This site on a GPW/gp25 family protein asks a binder to match two kinds of chemistry at once: aliphatic and aromatic side chains lie close to charged ones, which are costly to bury without a partner.

Target sequence: MVTLEEDIVQSLIILLGTTPGERPMRPDYGCDLHRYLFEELDDSLCRYLRNLIQIAINRYEPRIDLNSVEYRADTAIGLIEFDIVYSVRTTSKVGNIVYPLYLEGGQPA

Starting antibody Fv: VH: QVQLQQSGAELARPGASVKLSCKASGYTFTSYSIQWLKQRPGQGLEWIGAIVPKLGITKFTQKFKDKATLTADKSSTTAYMQLSSLASEDSAVYYCARLDHYLLNLDYWGQGTTLTVSS VL: QAVVTQESALTTSPGETVTLTCRSSTGAGFFRYRANWVQEKPDHLFTGLIGGTSNRFPGVPARFSGSLIGDKAALIITGAQTEDEAIYFCALVSTLDAVFGGGTKLTVL

All structures and binding effects here come from evaluating computer-modelled interfaces, not from measurement. Binder residues are labelled VH or VL, and numbering is sequential along each chain.

## Variant 1

Three changes come together: VH leucine 103 to tryptophan, VL phenylalanine 31 to asparagine and VL threonine 95 to arginine. The leucine rests on target Val9, the phenylalanine grazes target Asp83, and the threonine lies against target Leu79 and Glu81, hydrogen-bonding to the latter. Predicted binding is much weaker than for the starting Fv, which remains the parent sequence. VH Trp103 still meets Val9 and VL Asn31 stays peripheral, while VL Arg95 trades the threonine's partners for target Pro100. The lost hydrogen bond may contribute, but no change is isolated.

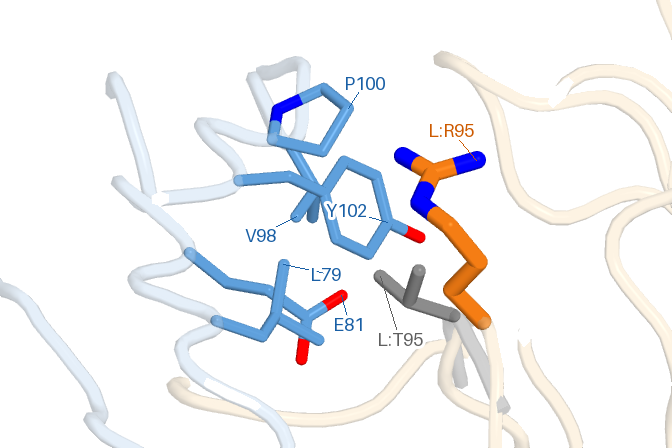
VL threonine 95 (gray) to arginine (orange), with target Leu79, Glu81, Val98, Pro100 and Tyr102 in blue. Only one of the repeated predictions is pictured each time, with dashes for its possible hydrogen bonds; the description keeps to bonds found in a majority of the models.

## Variant 2

VH aspartate 100 to glutamate lengthens a CDR-H3 side chain with no stable target contact. The predicted effect is positive, and this variant becomes the parent sequence. The glutamate finds no lasting partner either, so contacts do not explain the gain.

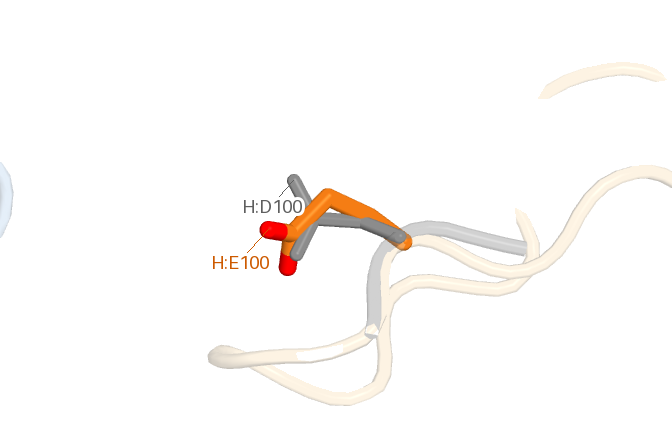
VH aspartate 100 to glutamate, with no target residue near enough to show.

## Variant 3

VH leucine 55 to asparagine replaces a CDR-H2 residue lying against target Tyr102. Predicted binding is essentially unchanged, and the parent sequence stands. The asparagine only brushes the ring, and some CDR-L1 contacts shift, suggesting that the leucine's packing is dispensable.

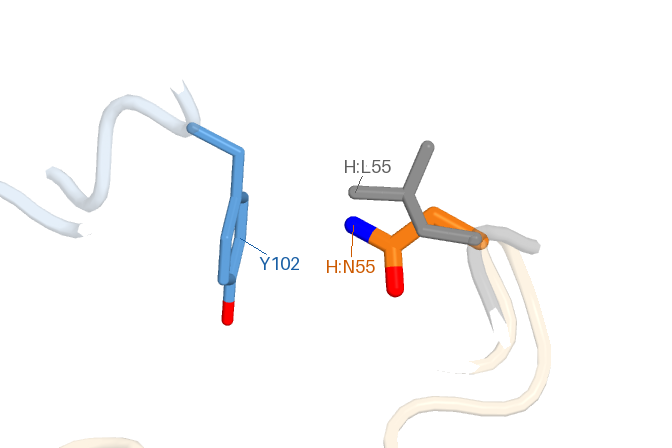
VH leucine 55 to asparagine, beside target Tyr102.

## Variant 4

VH tyrosine 102 to methionine alters a CDR-H3 residue that contacts target Ile13, Tyr99 and Pro100 and shares a backbone hydrogen bond with target Val98. The predicted effect is strongly negative. Methionine keeps all of these except Pro100, and its flexible chain probably fills the space less well than a ring.

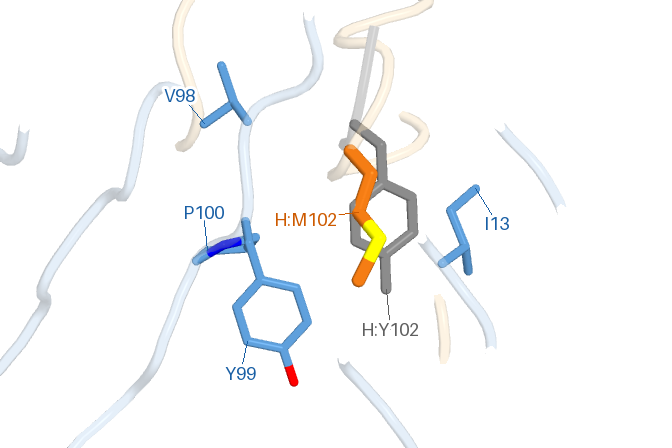
VH tyrosine 102 to methionine, among target Ile13, Val98, Tyr99 and Pro100.

## Variant 5

VH tyrosine 102 to serine removes the same ring from target Ile13, Tyr99 and Pro100. Predicted binding is far weaker. Serine retains Ile13 and the backbone hydrogen bond but loses the other two contacts, although VH His101 now reaches Pro100. The backbone bond appears insufficient without aromatic packing.

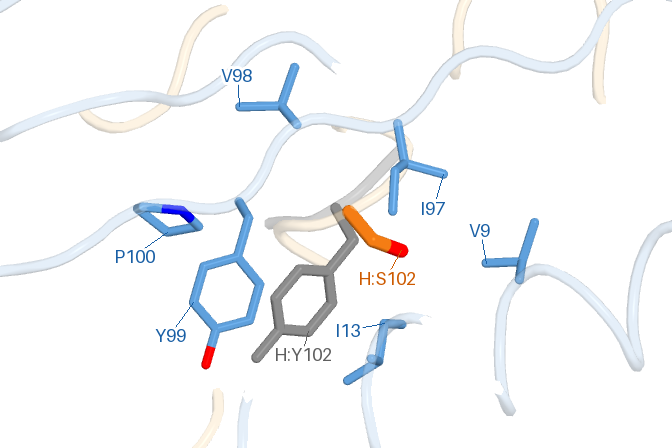
VH tyrosine 102 to serine, with target residues including Ile13, Val98, Tyr99 and Pro100.

## Variant 6

VH valine 52 to isoleucine enlarges a CDR-H2 residue that just reaches target Tyr102. The result is weaker predicted binding. Isoleucine makes fuller contact with the ring, but its bulk may crowd the interface.

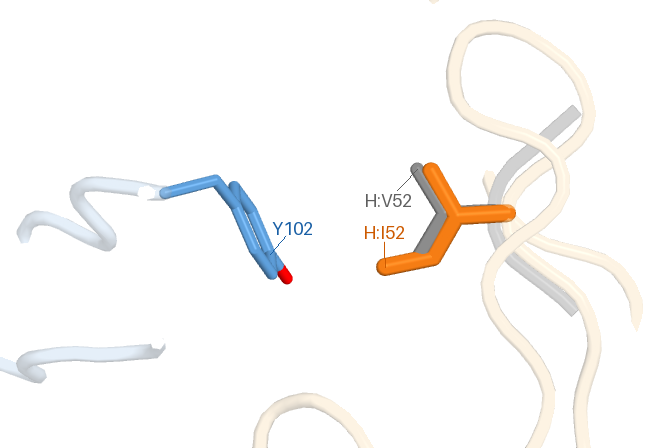
VH valine 52 to isoleucine, next to target Tyr102.

## Variant 7

This variant combines VH leucine 55 to asparagine, VH histidine 101 to proline and VH leucine 103 to isoleucine. The leucines contact target Tyr102 and Val9, respectively, and the histidine skims target Val98 and Pro100. Predicted binding is stronger, and all three changes enter the parent sequence. VH Asn55 touches its partner only lightly, the other two positions keep their contacts, and VL Arg32 gains packing against target Glu81. Proline may stiffen CDR-H3 usefully, though the gain cannot be assigned to one change.

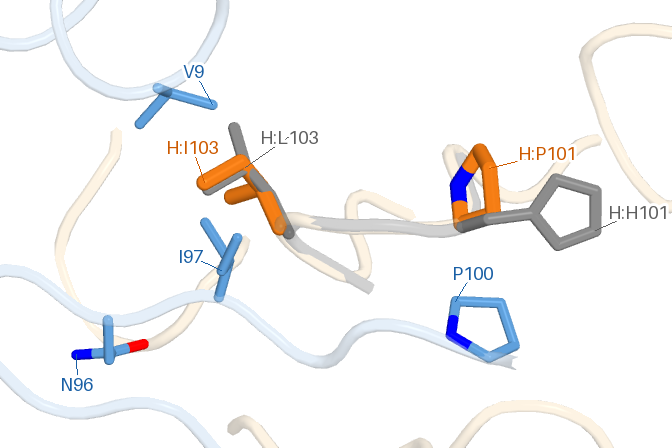
VH leucine 103 to isoleucine and histidine 101 to proline, with target Val9, Asn96, Ile97 and Pro100.

## Variant 8

VL phenylalanine 31 to threonine replaces a CDR-L1 ring that now lies across target Glu70, Tyr71, Arg72 and Asp83. The predicted effect is neutral, and the change is not kept. Threonine merely grazes Asp83, while VL Arg32 loses its salt bridge to target Glu81 and its backbone hydrogen bond to Asp83. These interactions seem to bring little net benefit.

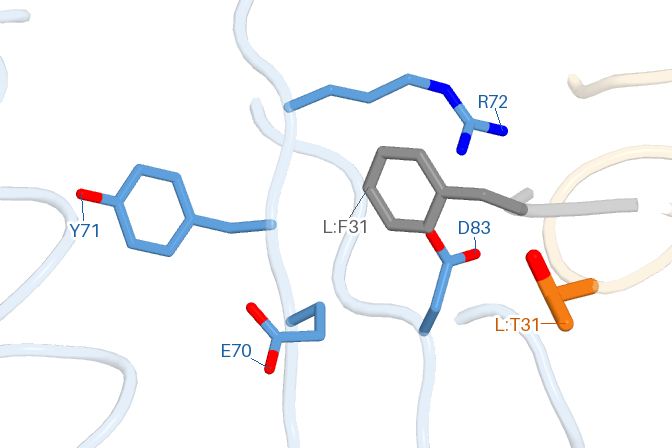
VL phenylalanine 31 to threonine, with target Glu70, Tyr71, Arg72 and Asp83.

## Variant 9

VH valine 52 to leucine revisits the light contact with target Tyr102. Predicted binding is weaker. Like isoleucine, leucine settles against the ring, which suggests that size matters more than branching here.

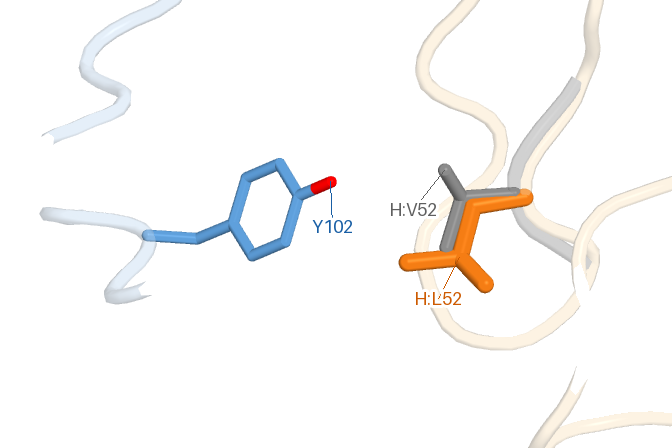
VH valine 52 to leucine, beside target Tyr102.

## Variant 10

VL arginine 32 to glycine accompanies VL threonine 95 to isoleucine. The arginine sits against the like-charged target Arg72 and forms a salt bridge with target Glu81; the threonine contacts target Leu79 and hydrogen-bonds to Glu81. The predicted effect is negative. Glycine keeps only a backbone hydrogen bond to target Asp83, and isoleucine moves to target Val98 and Pro100. Depriving Glu81 of polar partners is a plausible cause, to which either change could contribute.

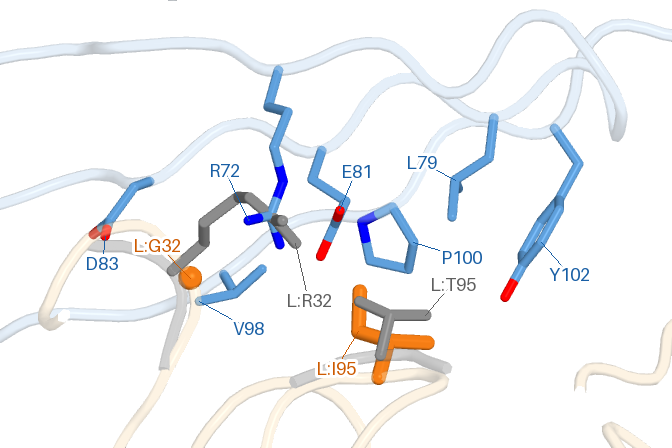
VL threonine 95 to isoleucine and arginine 32 to glycine, with target residues including Arg72, Leu79, Glu81 and Asp83.

## Variant 11

VL phenylalanine 31 to tyrosine is paired with VL leucine 96 to tryptophan. The phenylalanine covers target Glu70 through Arg72 and Asp83, and the leucine brushes target Ile77, Leu79 and Tyr102. Predicted binding is much weaker. Tryptophan presses against Ile77 and Leu79, but VL Thr95 loses Leu79, and the new tyrosine only skims target Asn96. Either larger residue may displace the VL loops.

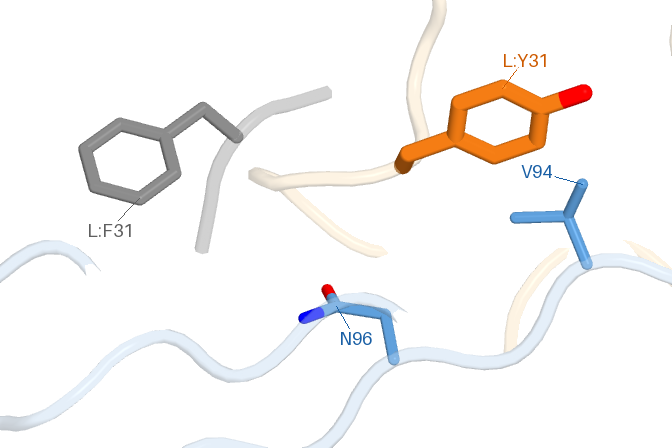
VL phenylalanine 31 to tyrosine near target Val94 and Asn96, with the old binder overlaid on the new pose.

## Variant 12

The changes are VH asparagine 55 to aspartate, at the edge of target Tyr102, and VL arginine 32 to lysine, which replaces a partner of target Arg72, Glu81 and Asp83. Their predicted effect is strongly negative. Neither new residue holds a stable contact, and VL Phe31 loses target Glu70. Lysine may substitute poorly for arginine's flat guanidinium group, or the added negative charge may be unfavorable.

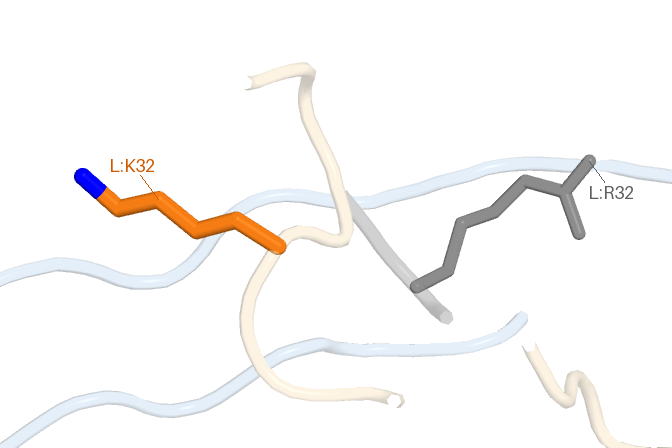
VL arginine 32 to lysine, with the old binder overlaid on the new pose and no target residue in range.

## Variant 13

VH lysine 59 to leucine replaces the CDR-H2 residue that forms a salt bridge with target Asp74. Far weaker predicted binding follows. Leucine only grazes target Ile77, and contacts rearrange in both binder chains. New VL hydrogen bonds apparently cannot make up for the missing charge pair.

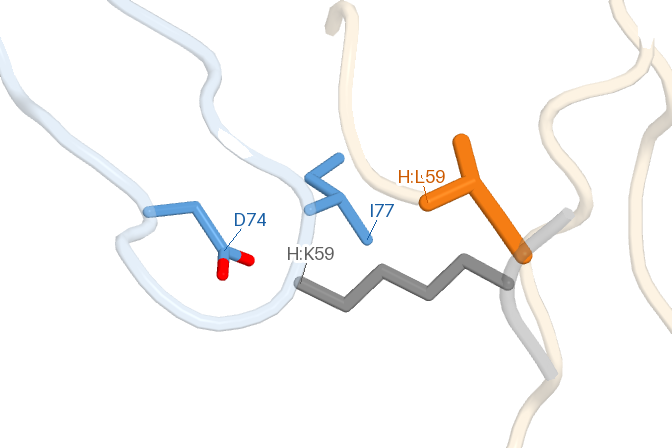
VH lysine 59 to leucine, with target Asp74 and Ile77.

## Variant 14

VH valine 52 to isoleucine recurs in the current parent sequence, where valine still lightly touches target Tyr102. The predicted effect is again negative. Isoleucine once more lies closer against the ring, consistent with crowding.

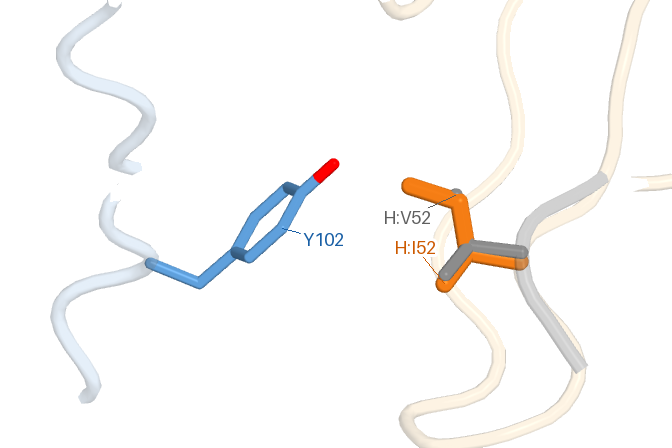
VH valine 52 to isoleucine, alongside target Tyr102.

## Variant 15

VH isoleucine 103 to leucine, at target Val9, joins VL phenylalanine 31 to threonine, at target Glu70, Tyr71, Arg72 and Asp83. Predicted binding is stronger, and both changes are kept. Leucine maintains the Val9 contact, and VL sheds the same interactions as in variant 8. Because the threonine alone is neutral, restoring leucine probably supplies the gain in this background, though the contacts do not show why.

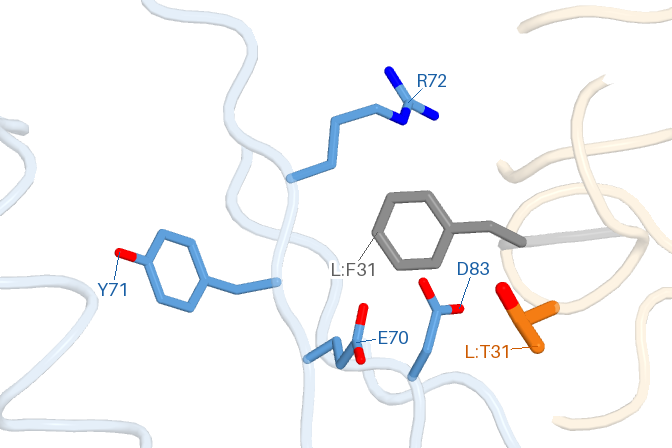
VL phenylalanine 31 to threonine, near target Glu70, Tyr71, Arg72 and Asp83.

## What the predictions favor

Variant 15 is the best overall, with a confidently modelled interface and far stronger predicted binding than the starting Fv. It differs from the start by VH Asn55, Glu100 and Pro101 and VL Thr31.

Final sequence: VH: QVQLQQSGAELARPGASVKLSCKASGYTFTSYSIQWLKQRPGQGLEWIGAIVPKNGITKFTQKFKDKATLTADKSSTTAYMQLSSLASEDSAVYYCARLEPYLLNLDYWGQGTTLTVSS VL: QAVVTQESALTTSPGETVTLTCRSSTGAGFTRYRANWVQEKPDHLFTGLIGGTSNRFPGVPARFSGSLIGDKAALIITGAQTEDEAIYFCALVSTLDAVFGGGTKLTVL

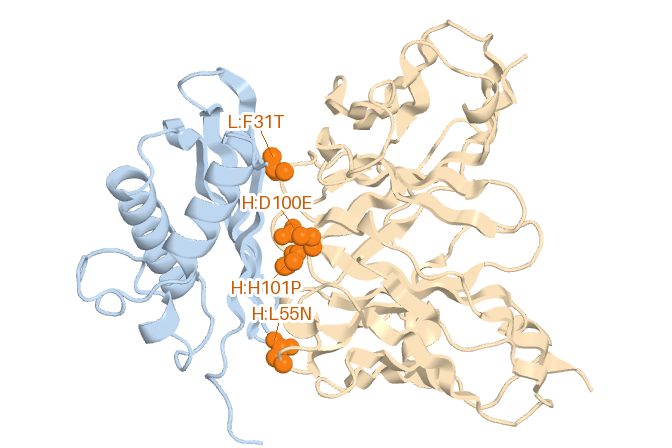
The final complex, with the target pale blue, the binder pale orange and side chains that differ from the start as orange spheres.

The predictions favor an aromatic ring at VH 102, spanning target Ile13, Tyr99 and Pro100 while its backbone bonds to target Val98, and a positive charge at VH 59 opposite target Asp74. Aliphatic residues complete this surface: VH Leu103 on target Val9, VH Leu104 on target Val98, and VH Ile57 on target Ile77 and Tyr102, although the last two binder positions are never varied.

The models also favor a small hydrogen-bonding threonine at VL 95, facing target Glu81, and arginine at VL 32, but this evidence comes only from combined changes. VH 55 and VL 31 tolerate small, uncharged polar residues. Predicted binding is best preserved by avoiding loss of the VH Tyr102 ring, loss of the VH Lys59 charge, and added bulk at VH Val52, even where that bulk adds contact.